Q: How can a nanobody grip a largely helical patch where charged and polar side chains, which favor water, sit beside greasy ones? The site is on an FMN dependent NADH:quinone oxidoreductase from Actinomycetota.

Target: MSYLLRVSVSLRGEKSWSLKLRDEFTEQFLAVHPGVEVRDRHTFPIPHLSLAEMVAGQTRVADQTPEQSAAFALGNELSEEVLNASAIVISTPMNNWGPPSSLKAWFDRIINSKTYYREIPALRGIPITFIVASGGIFSFGDTTKHDHLRPLLIECVTRLGADDYVFVNCDPTIPLDAKKLAPDAPESGYLRAQREIPPAAARIRK

Starting nanobody: QVQLQESGGGLVQPGGSLRLSCAASGTTLYNSSLGWYRQAPGKERELVASIFSSGSIIYAESVEGRFTISRDNVKNTLYLQMNSLKPEDTAMYYCRDVIRNSWGQGTQVTVSS

A: It has to cover nonpolar surface while leaving polar groups a partner or access to water. Every structure and binding outcome here is computed rather than measured. Numbering runs sequentially along each chain, not by an antibody scheme. Swaps are always in the binder, and each mutant is compared with its parent, the best design so far.

Q: The starting design has no reliable pose, so its CDR3 Arg100 has no contacts to assign. Is p.Arg100Lys a predicted improvement?

A: Yes, an improvement, and it becomes the parent. Lys100 makes no lasting contact with the target, so contacts don't explain the gain.

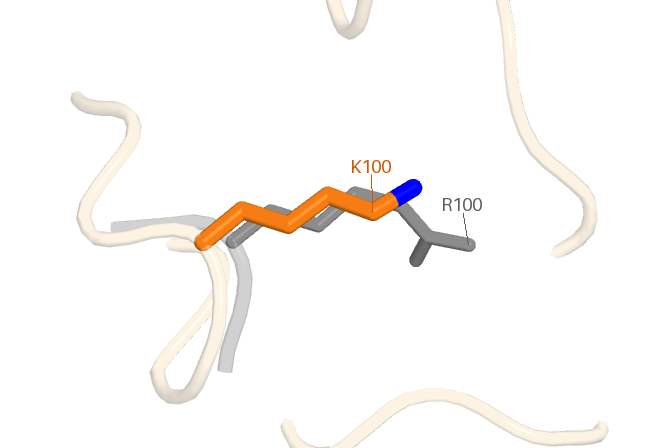
The p.Arg100Lys swap, old side chain gray and new orange, with no target residue (blue in close-ups) near enough to draw. Dashes in these pictures mark polar contacts in a single prediction; the text goes by what most predictions agree on, which may be fewer bonds.

Q: Ser54 in CDR2 grazes target Glu24 and Gln194. Does p.Ser54Tyr hold on more tightly?

A: Seemingly not; its predicted grip loosens greatly. No dependable pose emerges, perhaps because the ring is too bulky here.

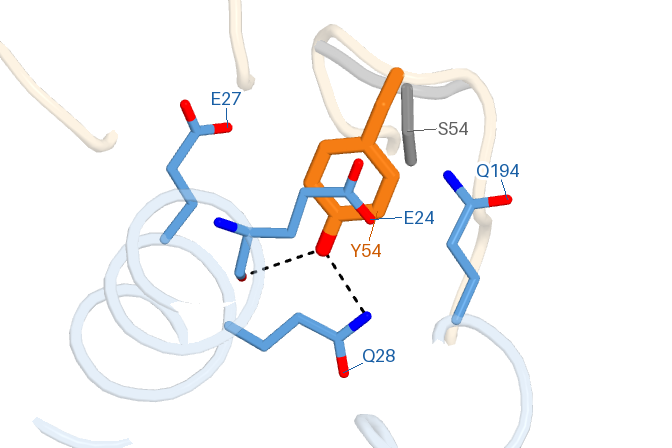
The p.Ser54Tyr swap with target Glu24, Glu27, Gln28 and Gln194.

Q: Arg96 in CDR3 hydrogen-bonds to the backbone of target Leu30 and rests against Pro34. Is p.Arg96Lys expected to be affinity-enhancing, affinity-reducing or neutral?

A: Affinity-reducing, by prediction, and the pose becomes uncertain. Lysine keeps the charge, which suggests that arginine's reach and flat, hydrogen-bonding tip matter.

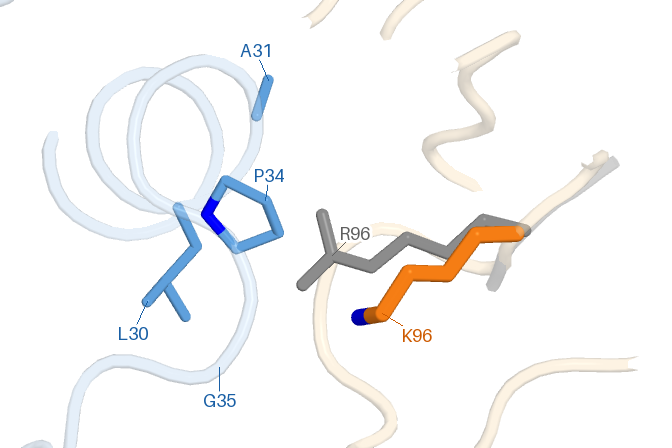
The p.Arg96Lys swap with target Leu30, Ala31, Pro34 and Gly35.

Q: Ser50 in CDR2 just brushes target Ala31. Where does p.Ser50Asp fall: stronger binder, weaker binder or no change?

A: A far weaker predicted binder, with no settled pose. A charge beside alanine's methyl group would probably lose water without gaining a partner.

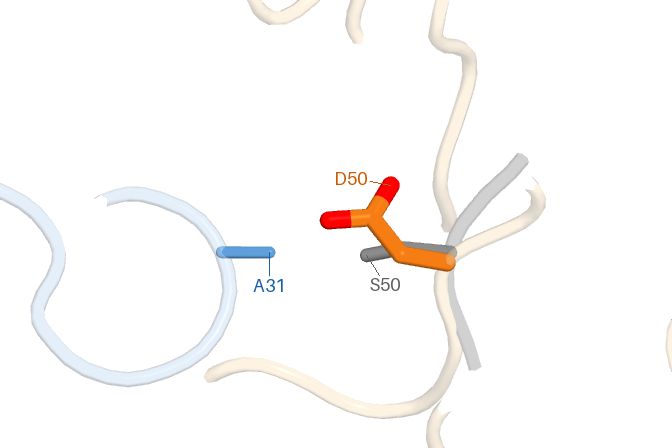
The p.Ser50Asp swap with target Ala31.

Q: Back at Ser54, lightly touching target Glu24 and Gln194, how is binding affected by p.Ser54Ile?

A: Very negatively, in the prediction. The mutant can't be placed reliably; a branched, greasy side chain likely suits these polar neighbors poorly.

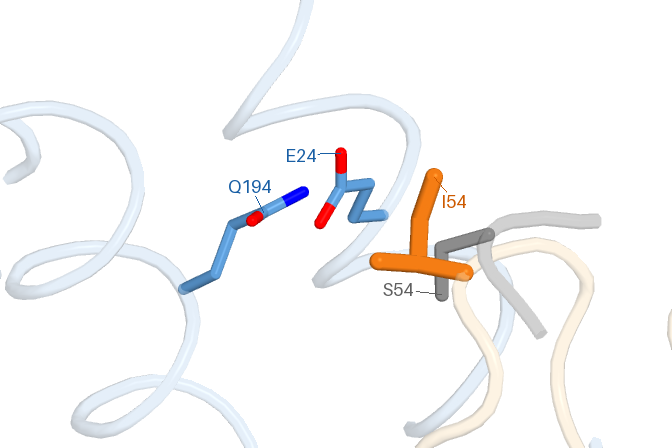
The p.Ser54Ile swap with target Glu24 and Gln194.

Q: Is p.Ser54Asn, at that same serine, predicted to improve on the parent?

A: Yes, and it is carried forward. Asn54 hydrogen-bonds to target Glu24. Its compact amide seems to reach farther than serine, without tyrosine's bulk or isoleucine's greasiness.

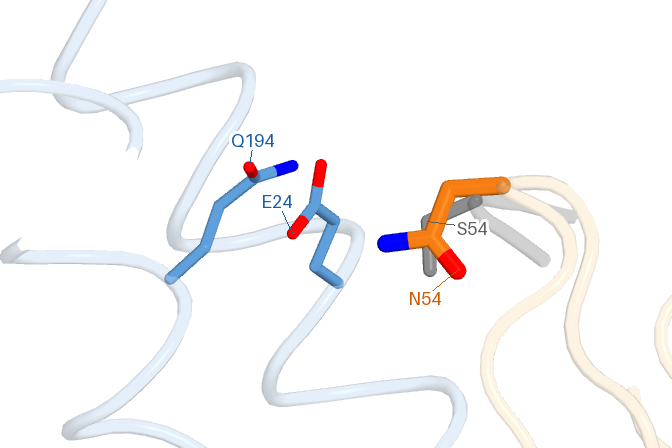
The p.Ser54Asn swap with target Glu24 and Gln194.

Q: Ile58 in CDR2 skims target Gln28. Does p.Ile58Glu tighten the hold?

A: Seemingly not; the modelled hold is much looser, with no clear pose. Added negative charge may be unwelcome at a site already bearing glutamates.

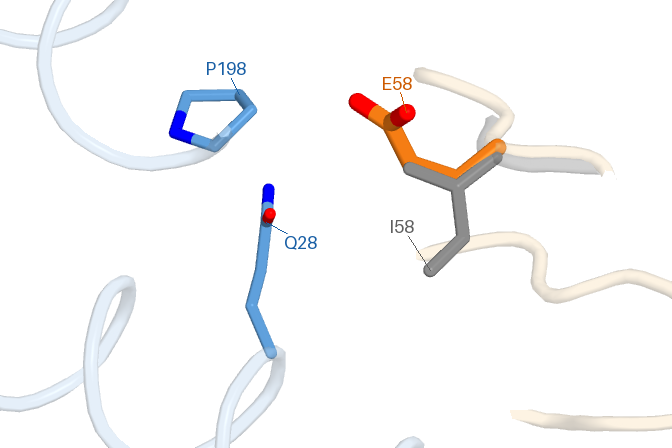
The p.Ile58Glu swap laid onto the parent's pose, with target Gln28 and Pro198.

Q: Ile99 in CDR3 lies against target Glu27. How would you classify p.Ile99Leu?

A: Neutral for predicted affinity, so the parent stays. Leucine lies against the same glutamate, and apparently either shape serves.

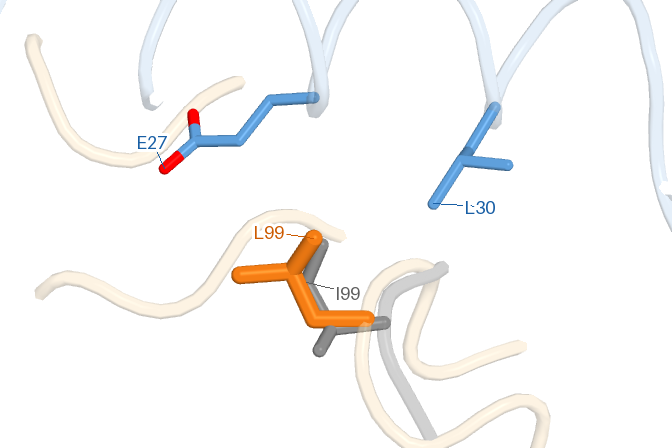
The p.Ile99Leu swap with target Glu27 and Leu30.

Q: Ser33 in CDR1 both presses against target Glu27 and hydrogen-bonds to it. Is p.Ser33Ala stronger, weaker or unchanged?

A: A stronger predicted binder, and the new parent. Ala33 keeps the packing without the hydrogen bond. That bond may not repay the cost of stripping water from serine, especially as binder Ser53 also bonds to this glutamate.

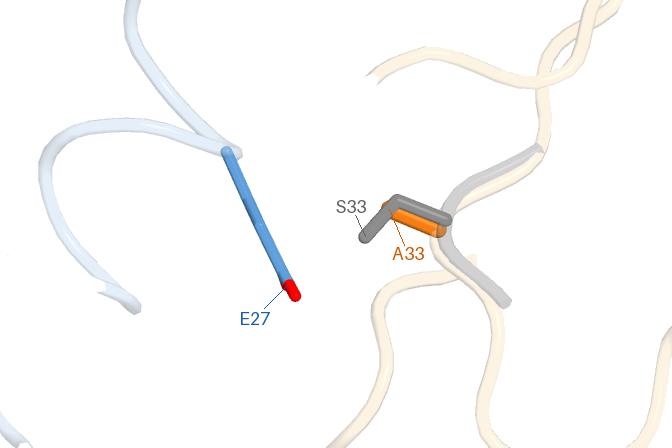
The p.Ser33Ala swap with target Glu27.

Q: Ser53 in CDR2 hydrogen-bonds to target Glu27 through backbone and side chain, while binder Arg96 engages target Leu30 and Pro34. How do p.Ser53Asn and p.Arg96Glu together affect binding?

A: Negatively, by a large predicted margin, leaving no trustworthy pose. Disturbing the serine's bonds or reversing the arginine's charge could each be responsible.

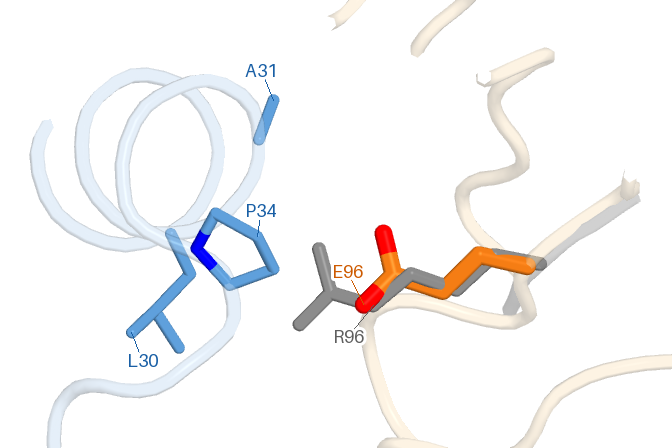
The p.Arg96Glu swap laid onto the parent's pose, with target Leu30, Ala31 and Pro34.

Q: Tyr30 in CDR1 has no stable target contact, and binder Ile58 now grazes target Gln28 and Val32. Is p.Tyr30Arg with p.Ile58Leu a predicted improvement?

A: Yes, a large one, and both are kept. Arg30 also lacks a stable contact, and Leu58 grazes the same pair. The contacts don't explain the gain, and neither swap can take the credit alone.

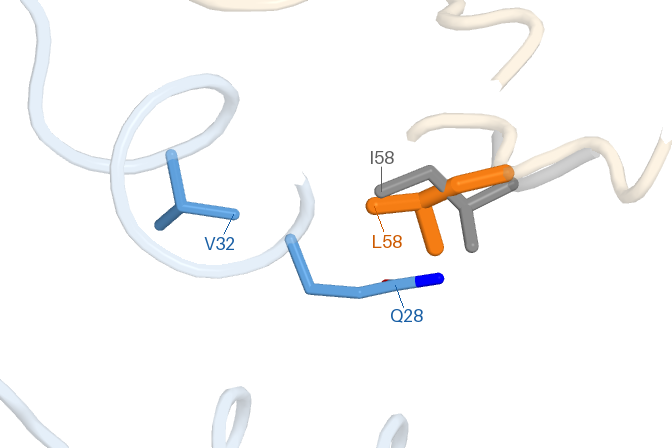
The p.Ile58Leu swap with target Gln28 and Val32.

Q: Binder Ile99 still rests on target Glu27. Does p.Ile99Gly grip more tightly?

A: Seemingly not; its computed grip loosens. Glycine loses the contact. Since leucine is tolerated, the position probably needs enough side chain to cover the glutamate's carbon stem.

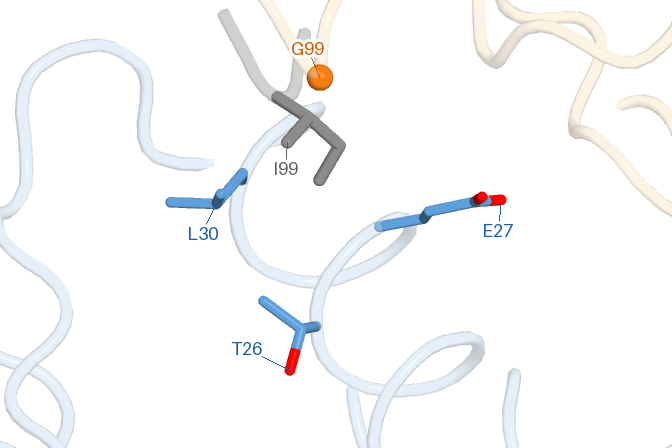
The p.Ile99Gly swap with target Thr26, Glu27 and Leu30.

Q: Phe52 in CDR2 covers target Glu27, Gln28 and Ala31, and binder Ser53 bonds to that glutamate. How would you classify p.Phe52His with p.Ser53Phe?

A: Strongly affinity-reducing, as predicted, with no convincing pose. A more polar ring at 52 or bulk replacing the hydroxyl at 53 might be the cause; this mutant can't separate them.

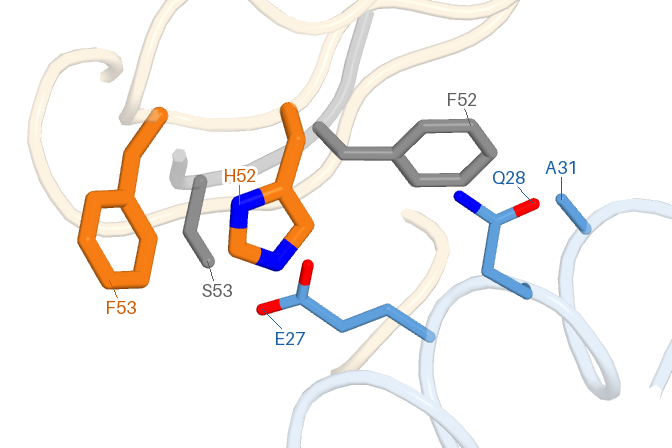
The p.Phe52His and p.Ser53Phe swaps laid onto the parent's pose, with target Glu27, Gln28 and Ala31.

Q: Val98 in CDR3 nestles against target Leu30 and Ala31, while binder Ser53 holds target Glu27. Is p.Ser53His with p.Val98Trp stronger, weaker or unchanged?

A: Far weaker in the prediction, and its placement is uncertain. Both swaps enlarge small interface residues, so crowding at either is plausible.

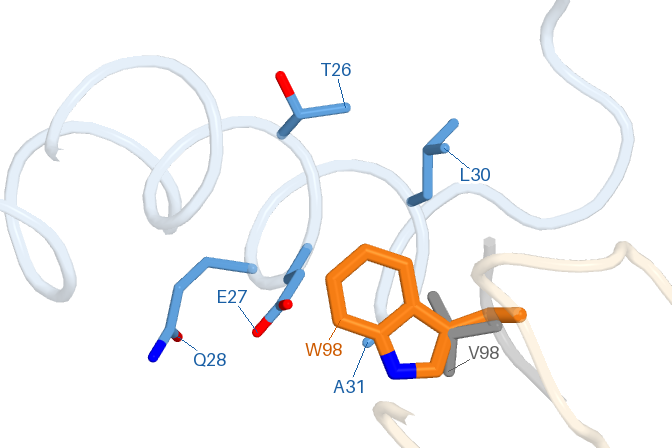
The p.Val98Trp swap laid onto the parent's pose, with target Thr26, Glu27, Gln28, Leu30 and Ala31.

Q: Binder Ser50 only just reaches target Ala31. How is binding affected by p.Ser50Asn?

A: Negatively, as modelled. Asn50 sits more fully against the alanine, but as with aspartate, a larger polar group seems a poor match for a methyl.

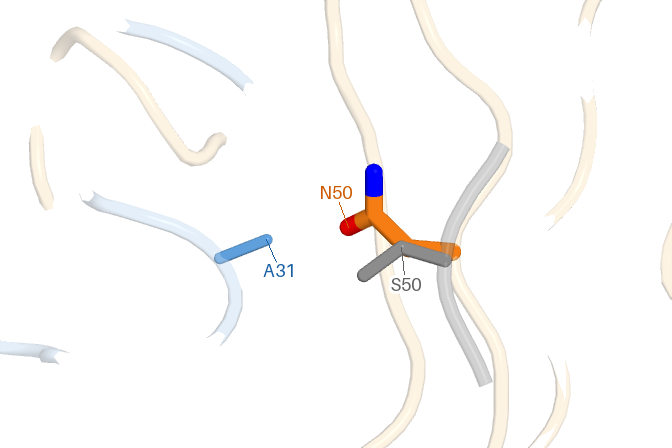
The p.Ser50Asn swap with target Ala31.

Q: With binder Phe52 spanning target Glu27, Gln28 and Ala31, is p.Phe52Pro a predicted improvement?

A: No, a large step backward. Proline merely brushes target Glu27 and Gln28. Elsewhere, binder Leu47 meets target Ala31, and binder Ser50 and Asn54 hydrogen-bond to target Gln28 and Tyr190, respectively. These gains apparently can't replace the ring, and proline may also distort the backbone.

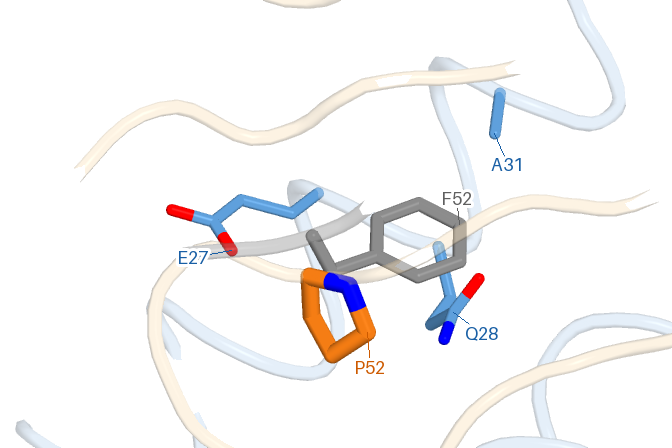
The p.Phe52Pro swap with target Glu27, Gln28 and Ala31.

Q: Does p.Phe52Leu, replacing the same ring, hold on more tightly?

A: Seemingly not; its predicted grip loosens sharply. Leucine still lies against target Glu27 and Gln28 but loses Ala31, which binder Leu47 picks up. Greasiness alone seems insufficient without the ring's broad face.

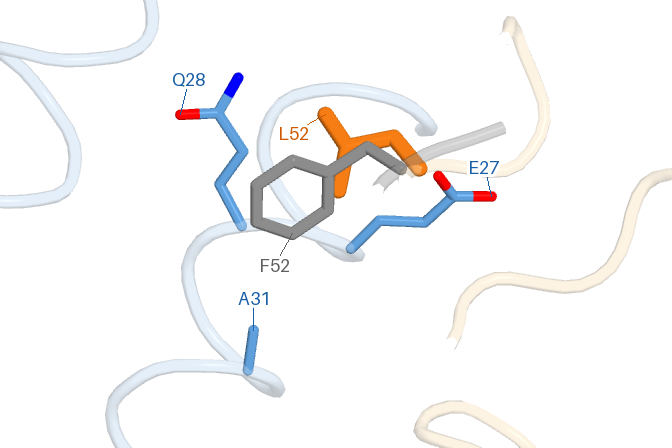
The p.Phe52Leu swap with target Glu27, Gln28 and Ala31.

Q: Asn101 in CDR3 makes no consistent target contact. How would you classify p.Asn101Thr?

A: Affinity-reducing, by prediction. Thr101 grazes target Gly35 and binder Leu47 gains target Ala31, but binder Arg96 loses its hydrogen bond to target Leu30, and binder Val98 its packing there. Asn101 may help shape the loop that positions them.

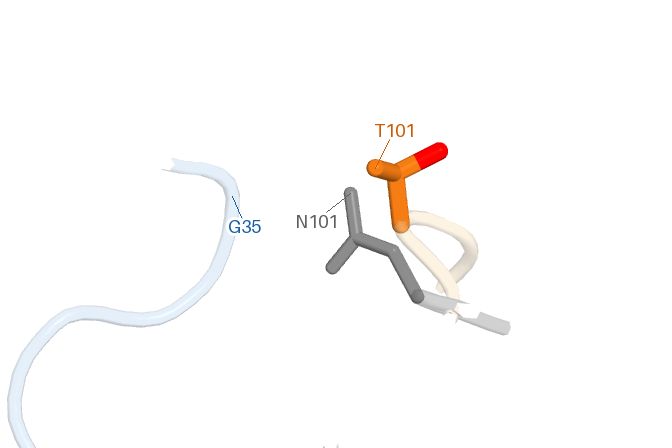
The p.Asn101Thr swap with target Gly35.

Q: Which design comes out best overall?

A: The one carrying p.Tyr30Arg, p.Ser33Ala, p.Ser54Asn, p.Ile58Leu and p.Arg100Lys. It is predicted to bind far better than the start, with a confidently modelled interface.

Final nanobody: QVQLQESGGGLVQPGGSLRLSCAASGTTLRNSALGWYRQAPGKERELVASIFSNGSILYAESVEGRFTISRDNVKNTLYLQMNSLKPEDTAMYYCRDVIKNSWGQGTQVTVSS

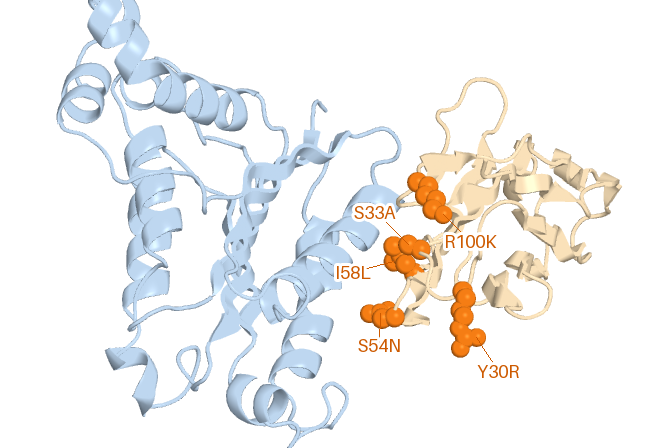
The whole final complex, target pale blue and binder pale orange, with side chains that differ from the start as orange spheres.

Q: What does this target want from a binder?

A: The predictions favor surrounding target Glu27 with a small Ala33, an aromatic Phe52, a hydrogen-bonding Ser53 and isoleucine or leucine at 99. They also favor a compact amide at binder position 54 for target Glu24. Along the target's Leu30 to Pro34 stretch, binder Arg96 bonds to backbone and Val98 supplies nonpolar packing. The case for binder Ser53 and Val98 rests on contacts and paired swaps only.

The framework contributes too, though no swap tests it. Its Tyr37 bonds to the backbone of target Ala31, its Tyr37 and Trp103 lean on target Pro34, its Leu47 meets target Val32, and its Glu44 forms a salt bridge with target Lys206.

In the binder, the predictions disfavor losing the ring at 52, larger polar groups at 50, bulky or greasy residues at 54, glutamate at 58, lysine at 96, glycine at 99 and threonine at 101.